# Mutations in a minibinder against a Jannaschia Lrp/AsnC protein

The target is an Lrp/AsnC ligand binding domain-containing protein from Jannaschia.

Target sequence: MHCVFVQIRCRPGTTYAVADAIVLREIHSELYSTSGEFDLLMKLYIPEGADTGRFINDNLLDIDGIERTFTTITFNTF

Starting binder sequence: MSFEFVYNPEKDKLIVLITMDEGDERINIILEIKNGELPEPGLGAEDGDAEEPDPDDPEIQELVREAVEEYRRRLAS

Folding the sequences together gives this model.
């Protein structure tokens, strides 16, 4: 398994609903509210052998309110 | 270039989001800092066109240092 962070930008007014959907699906390890260009930061673990982009997209596919995602690999996280 | 800080009190760690532009590319760097230790730079960016920052680059090291110092300033106020 390896760890990634996904920054999520939501349509105005949808951030809490998007966050609730993520929590209900239990796909995250950590979920944070952020400011700036993105509204949420999600940490999750990718199963070994899985395609990172496909895994993330499959888990977020039908959440209404997501405008953009941006995936970053964690920098030497301890 | 911008810094955003997210503190997790349950895990006693700081997450630093660094956003900057390098030419026509946007680079996002995320640092997790535990127990006051700054992690070594490594493979941090997966943004589109795939040039990773050189972890030994003095400019990258200075950016990481600036982020840590900015966080410390916010705590000390």
């Amino acid at each position: 398994m390896h760890c990634v962070f996904v920054q999520i930008r939501c349509r105005p007014g949808t951030t809490y609903a998007v966050a609730d959907a993520i929590v209900l699906r239990e796909i995250h390890s950590e979920l944070y509210s952020t400011s700036g260009e993105f509204d949420l930061l999600m940490k999750l673990y990718i199963p070994e052998g899985a395609d990172t982009g496909r895994f993330i997209n499959d888990n977020l596919l039908d959440i209404d309110g997501i405008e953009r995602t941006f995936t970053t690999i964690t920098f030497n996280t301890f | 270039m911008s810094f955003e800080f997210v503190y997790n009190p349950e895990k006693d760690k700081l997450i630093v989001l660094i956003t900057m532009d390098e030419g026509d590319e946007r680079i996002n760097i995320i640092l997790e800092i535990k127990n006051g230790e700054l992690p070594e730079p490594g493979l941090g960016a997966e943004d589109g066109d795939a040039e990773e920052p050189d972890p030994d680059d003095p400019e990258i090291q200075e950016l990481v240092r600036e982020a840590v110092e900015e966080y410390r300033r916010r705590l000390a106020s």

All structures and effects on binding are computed rather than measured, and these predictions may be mistaken.

Round 1. The binder mutations Lys13Val/Glu37Met are expected to make little difference. Lys13, on strand 2, forms a salt bridge with target Glu30 but lies near the like charge of target Lys43. Valine gives up both, so the loss and the relief may cancel, although a shift in the pose complicates this reading. Binder position 37 has no stable contact with either side chain. The starting sequence remains the working design.

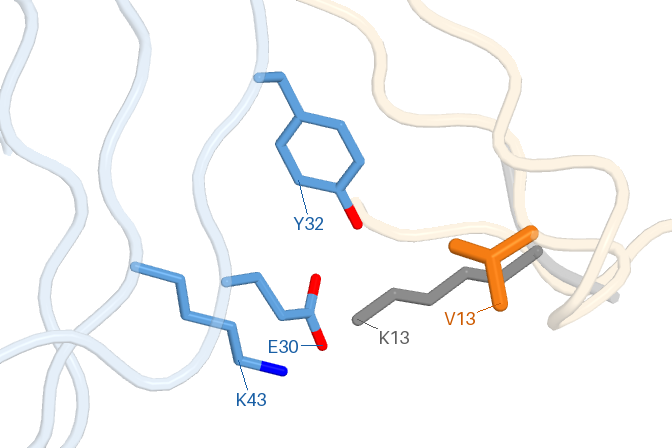
Lys13Val near target Glu30, Tyr32 and Lys43, with the old side chain gray, the new one orange and target residues blue. Each close-up shows one of several predicted models, with close polar atoms joined by dashes; the discussion ignores those that don't recur across predictions.

Round 2. Pro39Thr/Pro41Ala, on strand 4, is superior by the score and becomes the working design. The prolines rest against target Asn76 and Phe75, whereas Thr39 and Ala41 form backbone-to-backbone hydrogen bonds with target Thr77 and Phe75, respectively. Binder Glu40 also gains contacts with target Cys3, Lys43 and Thr74. Proline lacks an amide hydrogen, so its removal probably lets the strand pair with the target's C-terminal segment, though neither mutation is tested alone.

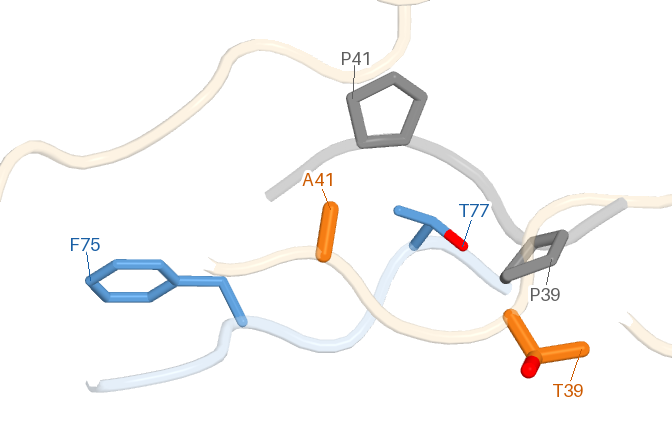
Pro39Thr/Pro41Ala beside target Phe75 and Thr77, with the old binder superimposed on the new pose.

Round 3. Ile15Tyr/Ala50Ser leaves the score about level and is not kept. On strand 2, Tyr15 preserves the packing against target Phe5, Tyr32 and Leu41 and adds a hydrogen bond to target Glu30. Losses elsewhere may offset this: Ser50 lacks alanine's contact with target Ile73, and binder Glu40 loses its salt bridge to target Lys43.

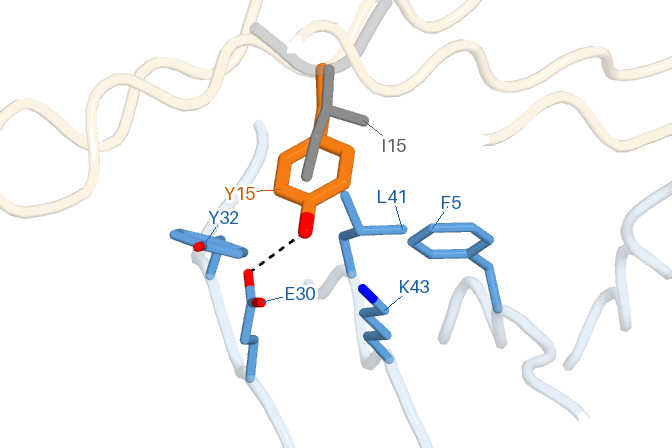
Ile15Tyr among target Phe5, Glu30, Tyr32, Leu41 and Lys43.

Round 4. Gly44Thr is expected to help and is carried forward. This strand 4 glycine only grazes target Phe70 and Thr72, while threonine packs against the Phe70 ring. A β-branched residue also suits a strand better than flexible glycine does. Together these effects may outweigh the contacts lost by binder Glu46, Ala50 and Pro53.

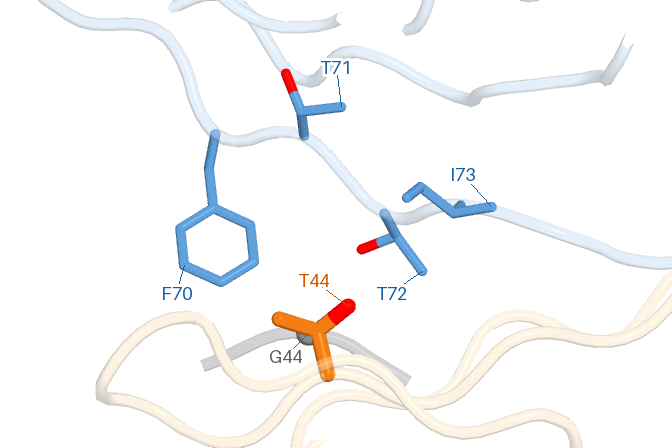
Gly44Thr opposite target Phe70, Thr71, Thr72 and Ile73.

Round 5. Ile15Val/Leu17Tyr is far inferior by the score and is discarded. In the working design, Ile15 contacts target Phe5 and Tyr32, and Leu17, on the same face of strand 2, contacts target Leu41. The mutant cannot be placed reliably on the target, so its contacts offer no explanation. Less packing at 15 and crowding at 17 are both possible.

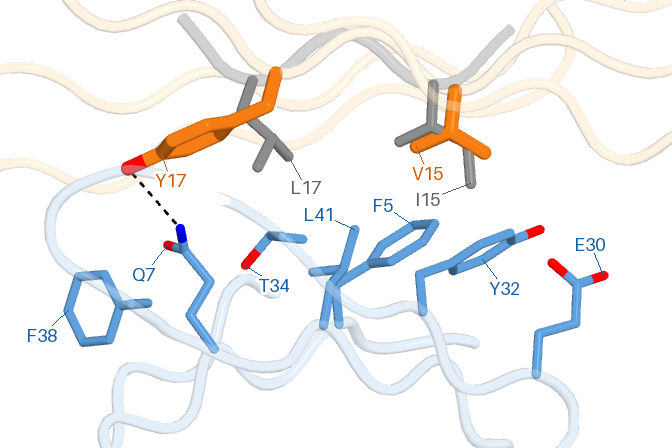
Ile15Val/Leu17Tyr with target Phe5, Gln7, Glu30, Tyr32, Thr34, Phe38 and Leu41.

Round 6. Glu40Phe is expected to hurt greatly, and the glutamate stays. From strand 4, Glu40 lies against target Cys3, Thr74 and Phe75 and hydrogen-bonds to Thr74. Phenylalanine makes only glancing contacts and its ring cannot replace that bond, which suggests that the site prefers a flexible polar side chain.

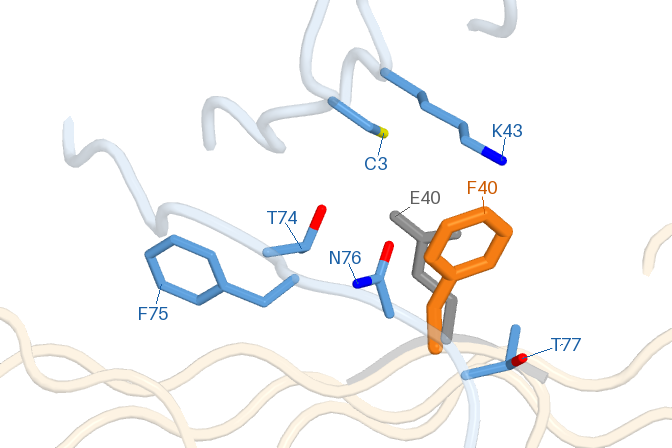
Glu40Phe near target Cys3, Lys43 and Thr74 through Thr77.

Round 7. With Glu4Tyr/Glu32Asp, the binder is far inferior by the score, and neither mutation is kept. Glu4, on strand 1, hydrogen-bonds to target Ser35 and to the backbone of Ser35 and Gly36, whereas tyrosine merely brushes this loop. Asp32, on strand 3, retains the salt bridge to target Lys43. The lost loop bonds are the likelier cause, but strand 4 also loses backbone bonds to target Thr77.

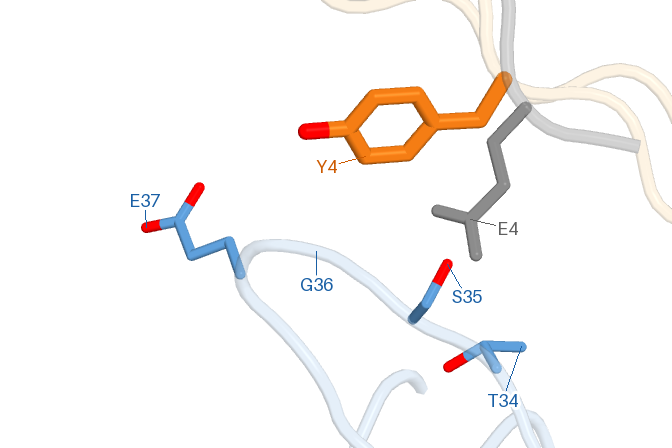
Glu4Tyr beside target Thr34, Ser35, Gly36 and Glu37.

Round 8. Lys13Arg/Leu17Phe is expected to hurt substantially and is dropped. Arg13 loses the salt bridge to target Glu30 yet stays near target Lys43, leaving repulsion without its compensation. Phe17 contacts target Gln7 in place of Leu41, and binder Glu4 loses its bonds to the target backbone. As in round 5, a ring at 17 may fit poorly, but its effect is not isolated.

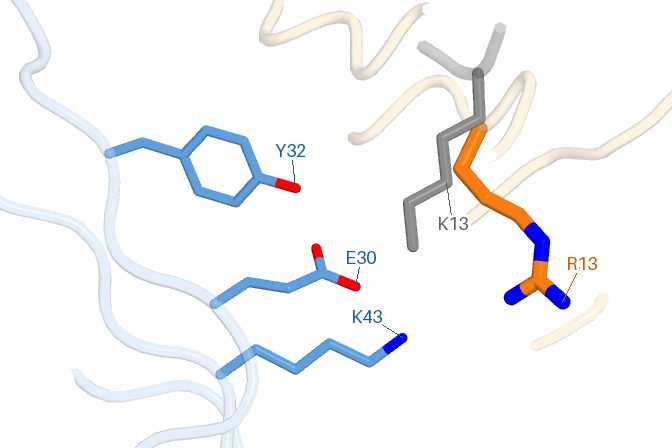
Lys13Arg with target Glu30, Tyr32 and Lys43.

Round 9. Ile15Trp is far inferior by the score, so the working design is unchanged. Isoleucine sits against target Phe5 and Tyr32, while the tryptophan variant yields no dependable model of the complex. Since tyrosine is tolerated in round 3, the difficulty is probably the size or shape of the indole rather than aromatic character itself.

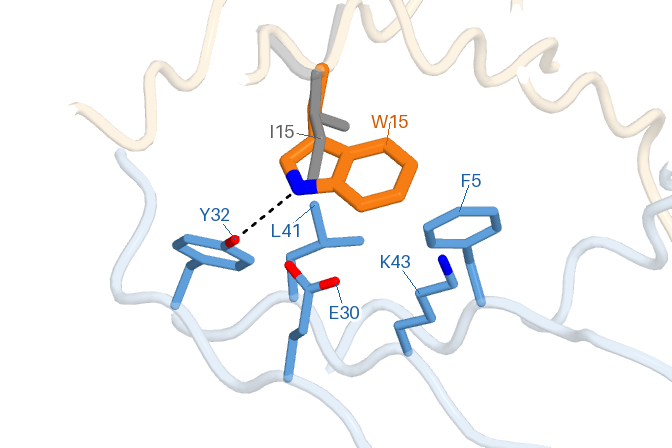
Ile15Trp among target Phe5, Glu30, Tyr32, Leu41 and Lys43.

Round 10. Ile30Val/Glu52Pro is expected to hurt and is set aside. Val30, on strand 3, still reaches target Phe5, Thr72 and Thr74, though with less nonpolar surface. In a binder loop, Pro52 loses glutamate's contact with target Phe75, and binder Glu40 no longer packs against target Thr74 or Phe75. Either mutation could be responsible.

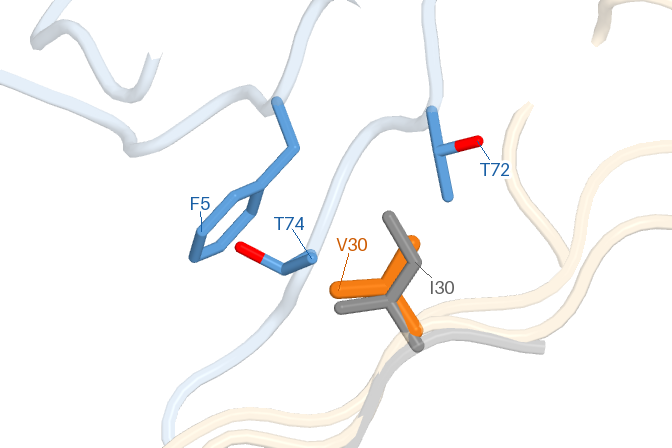
Ile30Val facing target Phe5, Thr72 and Thr74.

Round 11. Leu17Met/Glu40Gln is superior by the score, and both mutations enter the working design. Where Leu17 contacts only target Leu41, the longer, unbranched methionine also reaches target Gln7 and Thr34. Gln40 sheds the charge and some packing but keeps the contact with target Cys3 and the hydrogen bond to Thr74. Methionine's reach is a plausible source of the gain, although glutamine may contribute.

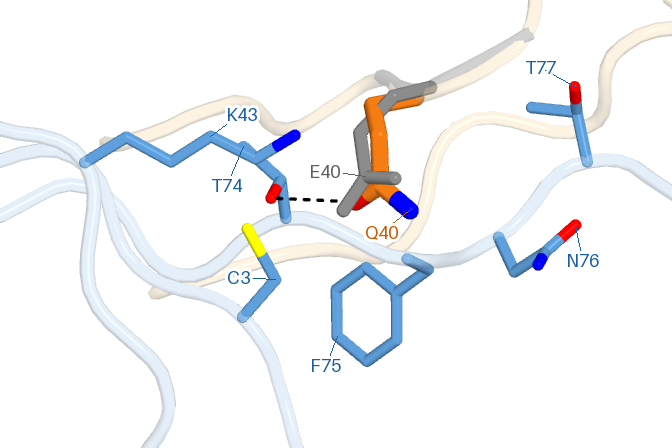
Glu40Gln near target Cys3, Lys43 and Thr74 through Thr77.

Round 12. Glu32Ile/Leu38Thr is inferior by the score and is not retained. Ile32 packs against target Phe5 and removes a repulsion with target Glu30, but forfeits the salt bridge to target Lys43. On strand 4, Thr38 contacts target Phe78 instead of Thr77, and binder residues 38 and 39 both lose their backbone bonds to Thr77. These polar losses seem to outweigh the new contacts.

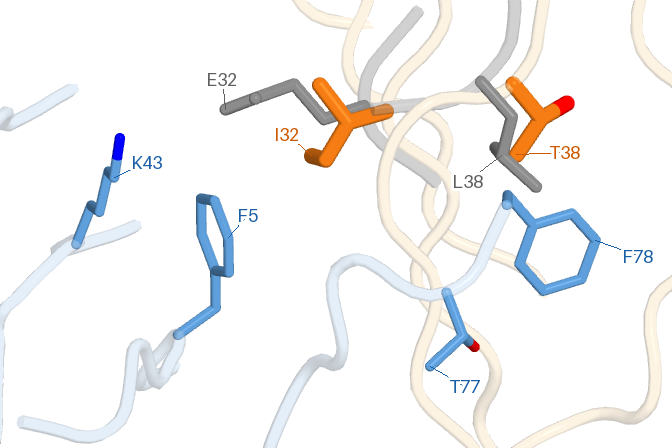
Glu32Ile/Leu38Thr with target Phe5, Lys43, Thr77 and Phe78.

Round 13. Val6Ile, on strand 1, is expected to hurt, and valine stays. Isoleucine keeps the contact with target Tyr32 and adds one with Leu41. Elsewhere, binder Gln40 gains a hydrogen bond to target Asn76, and binder Thr39 loses touch with target Phe78. These contacts do not clearly explain the decline.

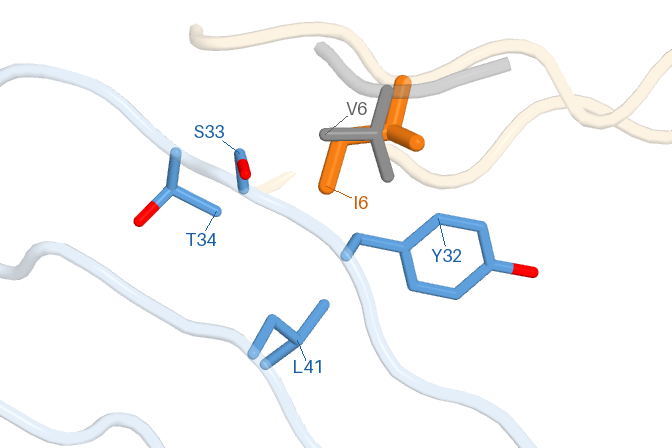
Val6Ile beside target Tyr32, Ser33, Thr34 and Leu41.

Round 14. Glu4Leu/Ile15Met gives a design that is far inferior by the score and is discarded. Met15 preserves the contacts with target Phe5 and Tyr32, but nonpolar Leu4 cannot make glutamate's hydrogen bonds to target Ser35. Binder Thr39 also loses its bonds to target Thr77. The parallel with round 7 suggests that Glu4 is an anchor, though both rounds include a second mutation.

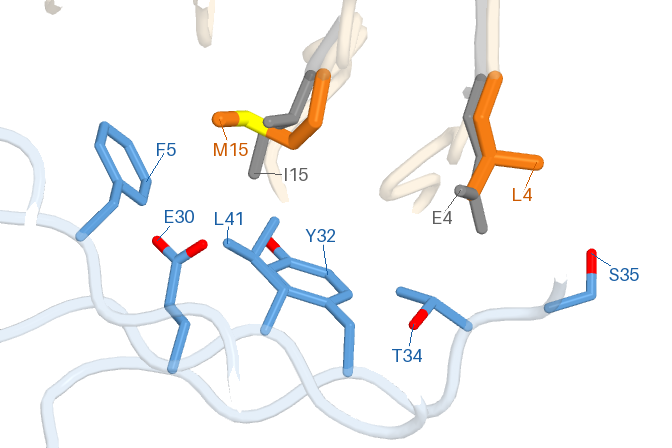
Glu4Leu/Ile15Met with target Phe5, Glu30, Tyr32, Thr34, Ser35 and Leu41.

Round 15. Met17Leu/Glu52Pro is expected to hurt and is not adopted. Restoring leucine gives up target Gln7 and Thr34, leaving only Leu41, while Pro52 this time maintains the contact with target Phe75. This is consistent with a benefit from methionine, but Pro52 also accompanies the decline in round 10 and may carry its own cost.

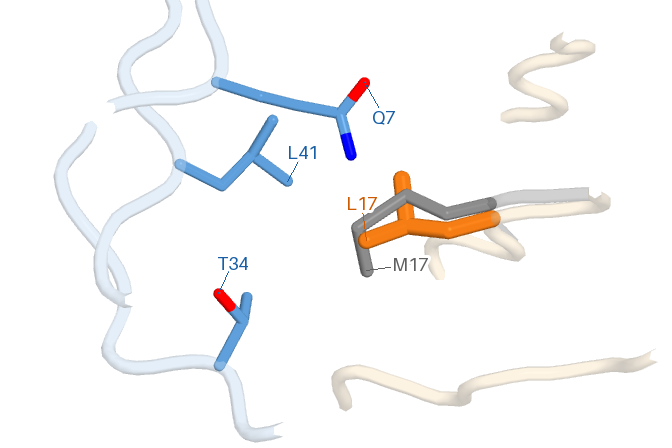
Met17Leu facing target Gln7, Thr34 and Leu41.

Round 16. After Asn8Ile/Pro55Leu, the binder is inferior by the score, and the working design stands. Asn8, on strand 1, both packs against and hydrogen-bonds to target Tyr32, whereas isoleucine offers only the packing. Loop residue 55 contacts target Thr77 in either form. The missing bond is the simplest explanation, although replacing proline could also loosen the loop.

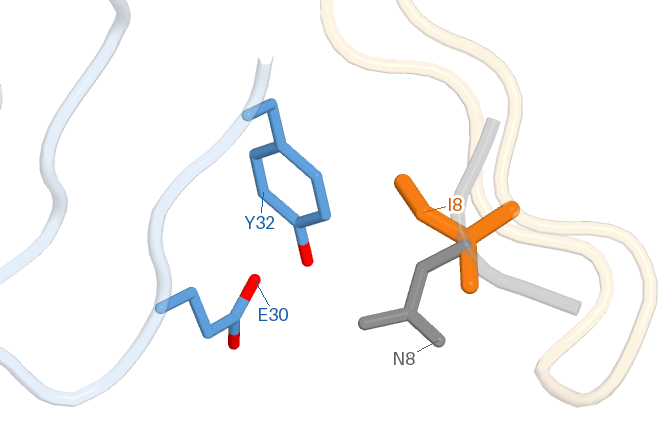
Asn8Ile beside target Glu30 and Tyr32.

Round 17. Asn28Met/Thr44Leu is expected to hurt and is dropped. Met28, on strand 3, keeps the contact with target Phe70 and extends to target Phe38. Leu44, despite being larger than threonine, only skims target Phe70, Thr71 and Thr72. Poorer packing or the loss of β-branching at 44 may be responsible, but Met28 cannot be excluded.

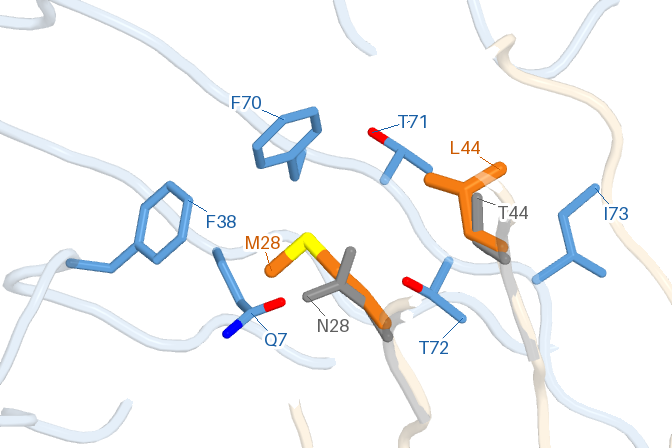
Asn28Met/Thr44Leu with target Gln7, Phe38 and Phe70 through Ile73.

Round 18. Tyr7Arg/Thr44Leu is far inferior by the score, and neither mutation is retained. Residue 7, on strand 1, has only marginal contact with target Tyr32 before and after, and here Leu44 does pack against target Phe70. Binder Met17 loses target Thr34, which seems too little to explain so large a decline. An effect on the binder's own sheet is possible.

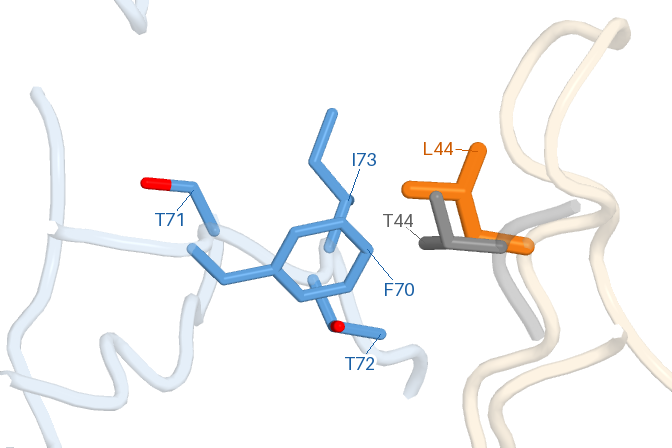
Thr44Leu opposite target Phe70, Thr71, Thr72 and Ile73.

Round 19. Lys13Gln/Glu46Asp is expected to help and joins the working design. Gln13 replaces the salt bridge with hydrogen bonds to target Glu30 and Tyr32 and removes the positive charge near target Lys43. Unlike valine in round 1, it relieves the repulsion while keeping polar contacts, which may explain the gain. Loop residue Asp46 only brushes target Phe70, though its share is unknown. Binder Gln40 also gains a hydrogen bond to the backbone of target Phe75.

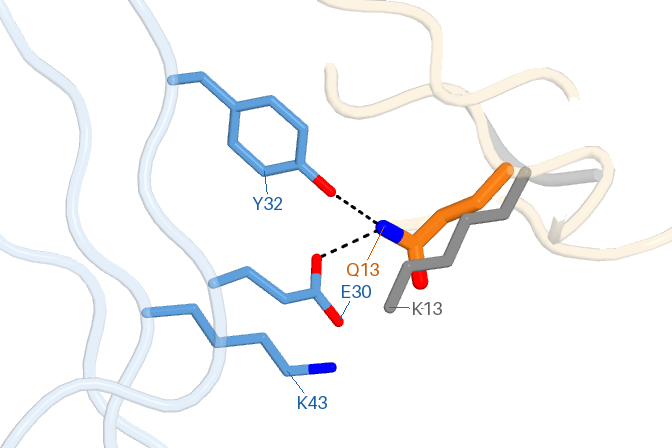
Lys13Gln with target Glu30, Tyr32 and Lys43.

The best design overall is that of round 19, carrying Lys13Gln/Leu17Met/Pro39Thr/Glu40Gln/Pro41Ala/Gly44Thr/Glu46Asp. It is far superior to the starting design by the score, and its interface is predicted with confidence.

Final binder sequence: MSFEFVYNPEKDQLIVMITMDEGDERINIILEIKNGELTQAGLTADDGDAEEPDPDDPEIQELVREAVEEYRRRLAS

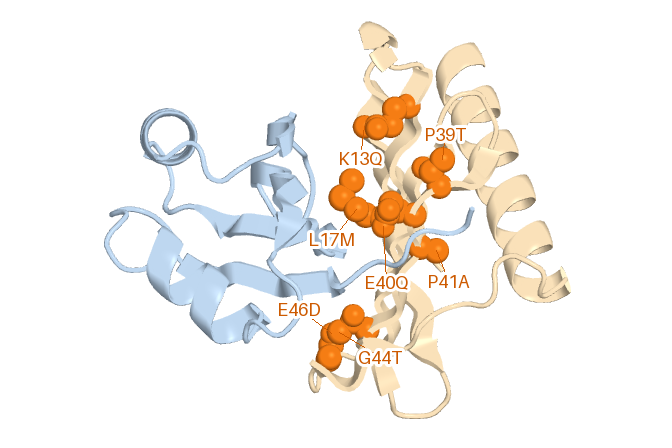
The final complex, with the target pale blue, the binder pale orange and side chains that differ from the start as orange spheres.

Against this target, the predictions favor medium-sized nonpolar side chains over the sheet face formed by target Phe5, Tyr32 and Leu41, supplied by binder Val6, Ile15, Met17 and Ile30. They also favor a proline-free stretch at binder positions 38 to 41, whose backbone bonds to target Phe75 and Thr77, and threonine at 44 against target Phe70. Around this core, the preferred designs use polar partners: binder Glu4 for target Ser35, binder Asn8 and Gln13 for target Tyr32 (Gln13 also for Glu30), binder Glu32 for target Lys43, and glutamine or glutamate at binder position 40 for target Thr74.

The predictions most directly disfavor tryptophan at binder position 15, phenylalanine at 40 and, less severely, isoleucine at 6. With less certainty, because the mutations come in pairs, they also disfavor aromatic rings at 17, arginine at 13, leucine at 44, proline at 52 and hydrophobic replacements for the polar residues at 4, 8 and 32.